# Mutating a minibinder against a DUF695 protein

The target is a DUF695 domain-containing protein from Bacteroidota.

Target sequence: MIKQFWDWFTKQQAGLRKITDGDYDLIDSILIELRKIQTGLAVEFEKHGDLIVMTISADGVEENFDIVQEIVNHSPTIDKWNFVAFRQPVSKENINKITITVKGIELDPKKLKFLPITEDDNLYIQIFSGTLTDDNKSDIGYGCLMLIDNLIGEYDCVTKVRGYEFYNLSESNDFADDLKPLTEIRDFLDNYYGVDA

Starting binder sequence: MPKPYFRKMPDDDLYLEMMVLTIENDDGSPTFRLIFFLIPESALNALDSGDDDDVEVLFAGNRRLTFGNGNSLRRRLRRR

Every structure here is predicted, and every binding outcome is inferred from those structures rather than measured.

Round 1. The predicted affinity of the Asn62 to Ser variant, set against the starting binder, comes out ahead. In this binder loop, asparagine hydrogen-bonds to the backbone of target Gly40 and rests against Val61. Serine instead hydrogen-bonds to target Glu63 and the backbones of Gly60 and Glu62, and its own backbone pairs with Gly60. The short hydroxyl side chain probably fits this target loop better, though contacts also shift elsewhere, including a new salt bridge from binder Arg33 to target Glu44. This variant becomes the parent sequence.

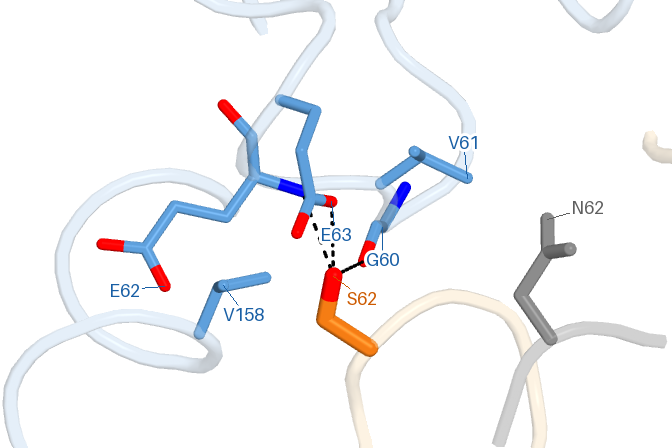
Asn62 to Ser, with the old binder laid onto the new pose: old side chain in gray, new in orange, and target Gly60, Val61, Glu62, Glu63 and Val158 in blue. In every panel, a dashed line is a polar contact in that particular model; only those that persist from model to model count as bonds in the text.

Round 2. Glu24 to Ala versus the parent sequence is a tie in predicted binding. This position on the binder's second strand makes a backbone hydrogen bond with target Lys97. Alanine keeps that bond, which suggests the glutamate side chain adds little. The parent sequence stays as it is.

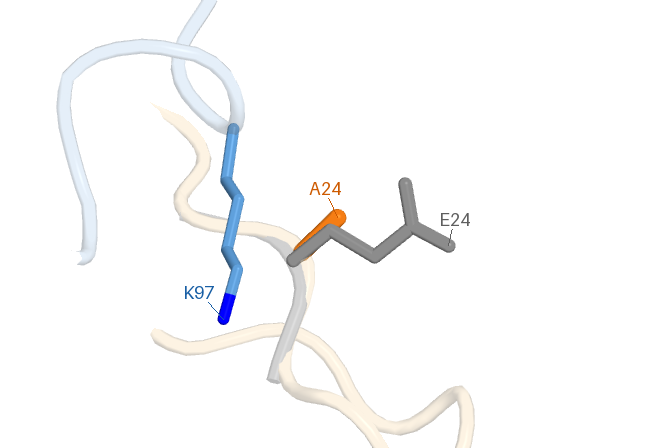
Glu24 to Ala, beside target Lys97.

Round 3. Basically, Ala60 to Val moves predicted binding neither up nor down. Alanine, on the binder's fourth strand, touches target Tyr142, and the larger valine reaches Leu145 as well. Losses elsewhere, including the contact between binder Ile35 and target Met146, may offset that gain. Ala60 stays.

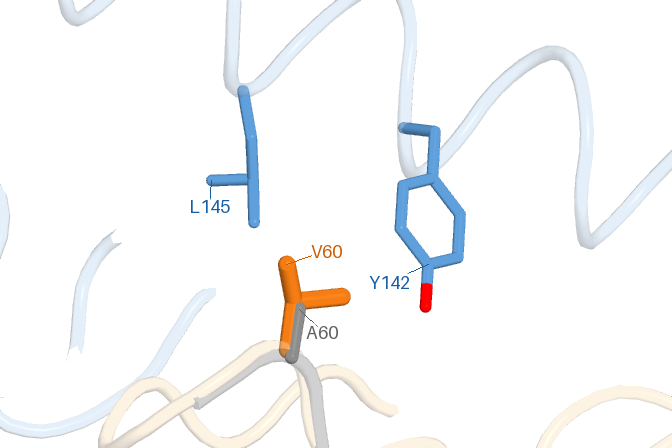
Ala60 to Val, with target Tyr142 and Leu145.

Round 4. Grafting Leu38 to Phe onto the parent sequence leaves its modelled grip on the target unchanged. On the binder's third strand, leucine lies against target Gly40, whereas phenylalanine reaches Leu31. Both hydrogen-bond to target Asp59 through their backbone. It looks like an even trade, and the mutation is not kept.

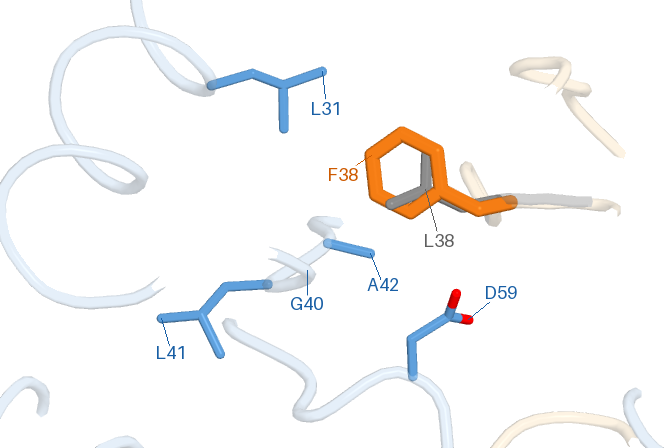
Leu38 to Phe, with target residues including Leu31, Gly40 and Asp59.

Round 5. The computed affinity of the Arg64 to Lys variant comes out even with the parent sequence. This residue on the binder's fifth strand pairs with target Tyr164, backbone to backbone. Lysine preserves both the pairing and the positive charge, which may be why little changes. Arg64 remains.

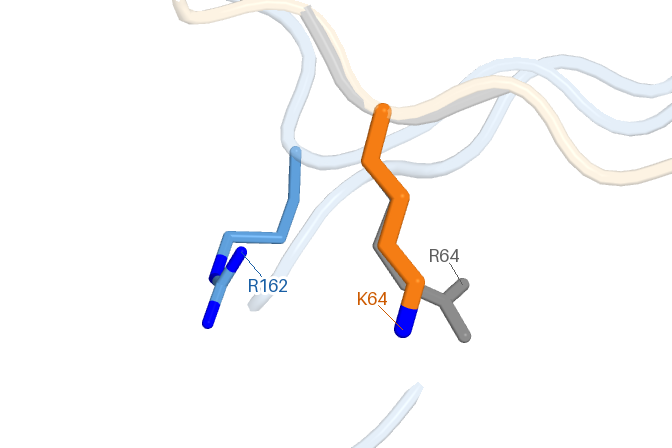
Arg64 to Lys, near target Arg162.

Round 6. Thr22 to Asn against the parent sequence ends in a draw for predicted binding. Either residue, on the binder's second strand, forms a backbone hydrogen bond with target Thr99. The main chain seems to do the work here, and the parent keeps its threonine.

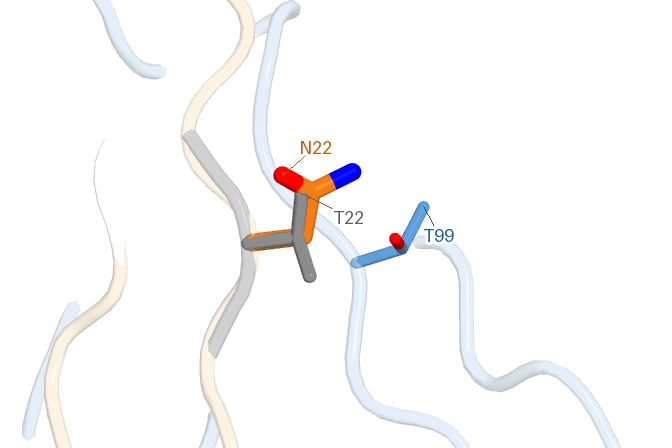
Thr22 to Asn, beside target Thr99.

Round 7. Put simply, Met19 to Ala pushes predicted binding upward. From the binder's second strand, methionine reaches target Ile100, Val102, Tyr142, Gly143 and Met146. Alanine touches only Ile100 and Met146, while nearby binder Glu17 now settles against target Val102 and Lys103. One reading is that methionine crowds the space between the target's strand and helix, and a methyl group lets the surfaces fit more comfortably. Ala19 joins Ser62 in the parent sequence.

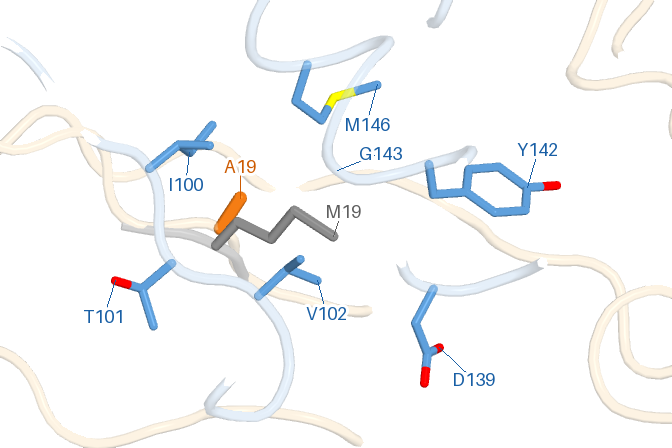
Met19 to Ala, with target residues including Ile100, Val102, Tyr142 and Met146.

Round 8. Adding Met18 to Leu to the new parent sequence leaves its expected hold on the target the same. Both hydrophobic side chains lean on target Tyr24 from the binder's second strand, so leucine appears to be an adequate substitute. Binder Lys3 picks up contacts with target Gly22 and Tyr24, without evident benefit. Met18 stays.

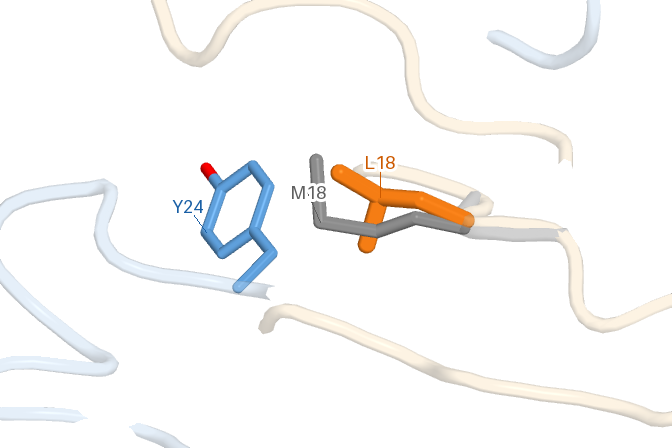
Met18 to Leu, beside target Tyr24.

Round 9. Set against the parent sequence, the Arg80 to Gln variant comes out level in predicted affinity. The binder's C-terminal residue rests on target Ile117 either way. Arginine makes no salt bridge here, so its charge is probably dispensable. The mutation is not carried forward.

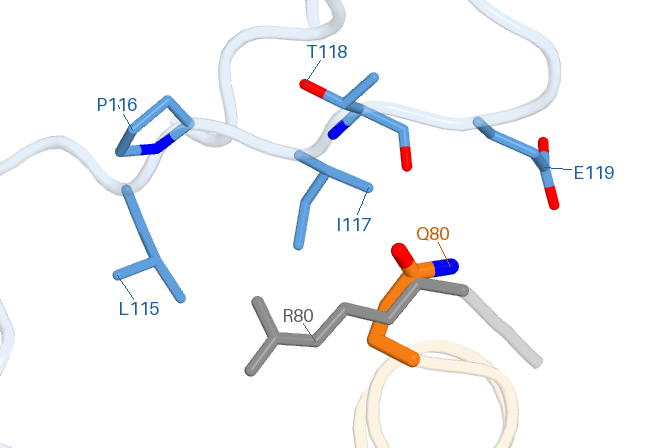
Arg80 to Gln, with the target stretch from Leu115 through Glu119.

Round 10. Phe67 to Leu versus the parent sequence: in predicted binding, the advantage goes to the parent. Phenylalanine, on the binder's fifth strand, sits against target Lys137, Gly141 and Phe166. Leucine keeps Lys137 and Phe166 but touches Ser138 in place of Gly141. A glycine leaves a hollow on a helix surface, and the flat aromatic ring plausibly covers it better than a branched side chain does. Phe67 is retained.

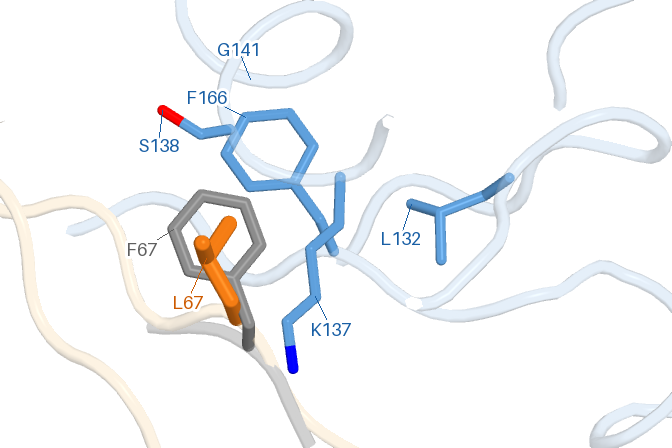
Phe67 to Leu, with target Leu132, Lys137, Ser138, Gly141 and Phe166.

Round 11. In short, Arg76 to Asn pushes computed binding downward. From the binder's helix, arginine forms salt bridges with target Glu119 and Glu165. The shorter, neutral asparagine instead hydrogen-bonds to target Gln126 and touches Phe175. Binder Arg75 takes over both bridges, while binder Leu77 loses target Phe175. The helix appears to rearrange to satisfy the acidic patch, at some cost to its fit. Arg76 stays.

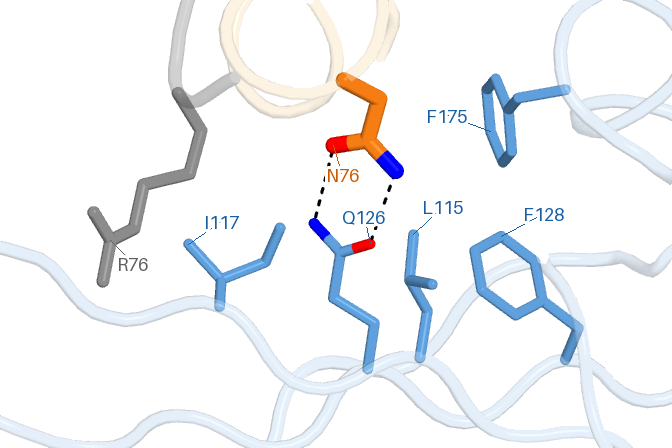
Arg76 to Asn, with the old binder laid onto the new pose and target residues including Ile117, Gln126 and Phe175.

Round 12. Grafting Gly70 to Leu onto the parent sequence loosens its predicted grip. Glycine, in the binder's helix, only grazes target Glu171. Leucine lies against target Tyr167, Glu171 and Phe175, and binder Arg74 gains a salt bridge with target Asp174, although binder Leu73 loses target Glu171. These contacts don't readily explain the result. The added bulk may displace the helix, or the backbone may need glycine's flexibility. The mutation is dropped.

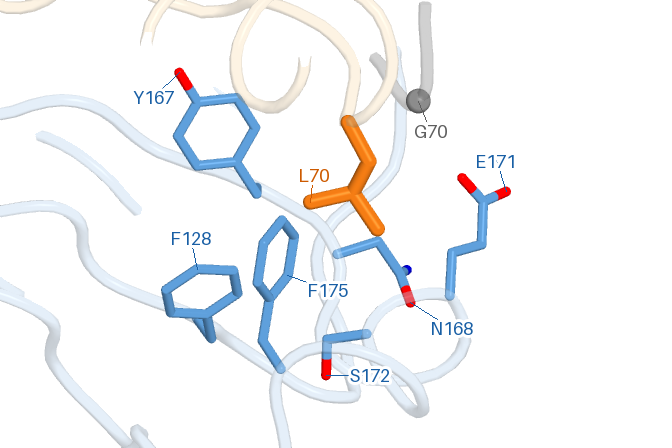
Gly70 to Leu, with target residues including Tyr167, Glu171 and Phe175.

Round 13. The modelled affinity of the Leu44 to Met variant comes out on a par with the parent sequence. Either side chain only brushes target Lys103 from this binder loop, so the position seems peripheral. A new contact between binder Phe37 and target Val102 makes no apparent difference, and Leu44 remains.

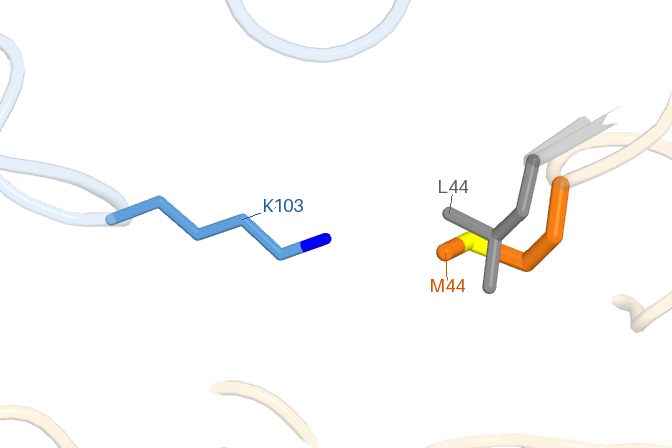
Leu44 to Met, near target Lys103.

Round 14. Between the Phe37 to Pro variant and the parent sequence, predicted binding favors the parent. Phenylalanine, on the binder's third strand, presses against target Tyr142 and Met146, but proline keeps only Met146. Farther off, binder Arg7 loses its salt bridge with target Asp25, and binder Leu16 loses target Ile27. Proline lacks a backbone amide hydrogen and suits strands poorly, so distortion may compound the loss of the aromatic ring. Phe37 is kept.

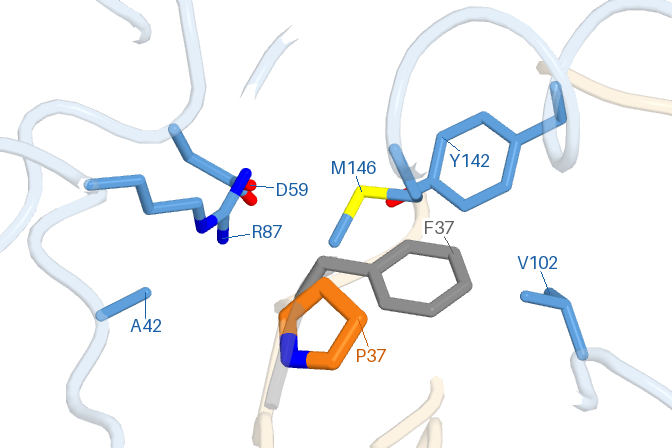
Phe37 to Pro, with target residues including Val102, Tyr142 and Met146.

Round 15. Basically, Tyr5 to Ala sends predicted binding down. On the binder's first strand, tyrosine lies against target Tyr24 and hydrogen-bonds to Asp25. Alanine makes no lasting contact with the target, and binder Arg7 and Leu16 lose target Asp25 and Ile27, respectively. The ring and its hydroxyl probably help secure this edge of the interface. Tyr5 stays.

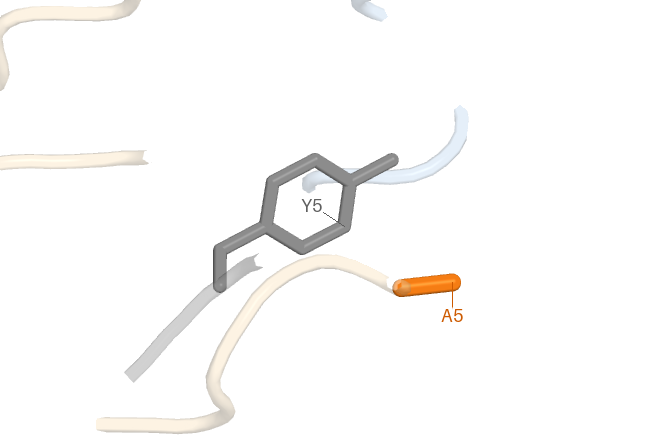
Tyr5 to Ala, with the old binder laid onto the new pose and no target residue close enough to draw.

Round 16. Introducing Phe32 to Trp into the parent sequence leaves its computed grip unchanged. Both rings, on the binder's third strand, only skim target Phe45, Glu46 and Lys47. The larger one apparently finds nothing more to hold, and the mutation is not adopted.

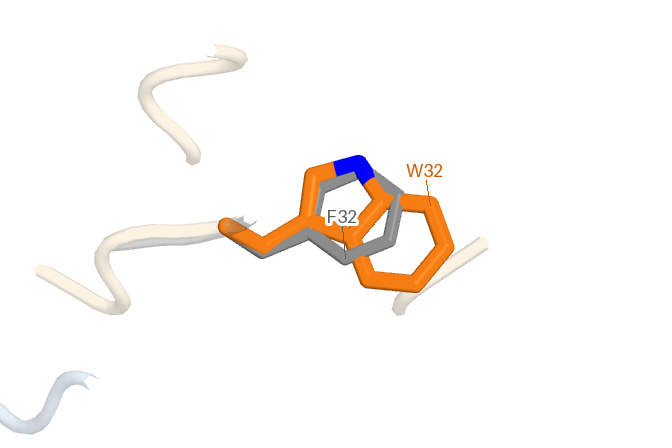
Phe32 to Trp, with no target residue close enough to draw.

The best design overall carries Asn62 to Ser and Met19 to Ala. It is predicted to bind better than the starting binder, and its interface is modelled with confidence.

Final binder sequence: MPKPYFRKMPDDDLYLEMAVLTIENDDGSPTFRLIFFLIPESALNALDSGDDDDVEVLFAGSRRLTFGNGNSLRRRLRRR

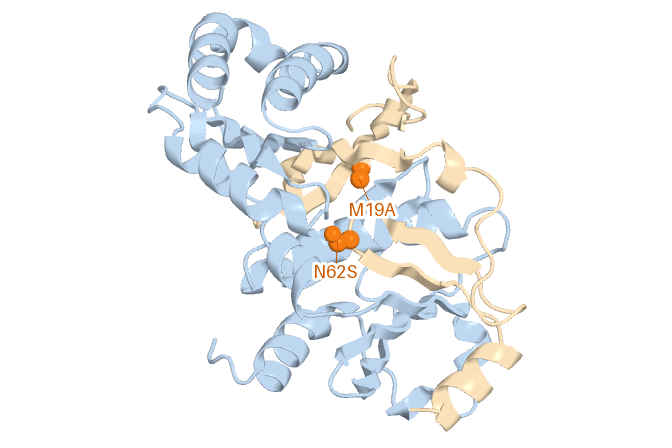
The final complex, with the target in pale blue, the binder in pale orange and the side chains that differ from the start as orange spheres.

So what does this target want? The predictions favor a binder whose strands pair with the target's backbone along Lys97 through Thr101, at Val43 and Phe45, and at Tyr164 and Phe166. Binder positions 22, 24 and 64 contribute through their main chain and tolerate the substitutions tried. Small side chains are favored in two places: serine at binder position 62, hydrogen-bonding around target Gly60 through Glu63, and alanine at binder position 19, against target Ile100 and Met146.

The predictions also favor keeping the binder's aromatic anchors: Tyr5 on target Tyr24, Phe37 on target Tyr142 and Met146, and Phe67 on target Gly141 and Phe166. Binder Arg76 supplies a long, positive side chain for target Glu119 and Glu165. Binder Arg7, Arg33 and Arg63 meet other acidic residues, though their importance is untested. The changes to avoid are shrinking those aromatic anchors, putting proline in the third strand, replacing Arg76 with a short neutral residue and adding bulk at binder Gly70. In these models, a larger side chain that touches more of the target does not necessarily make a better binder.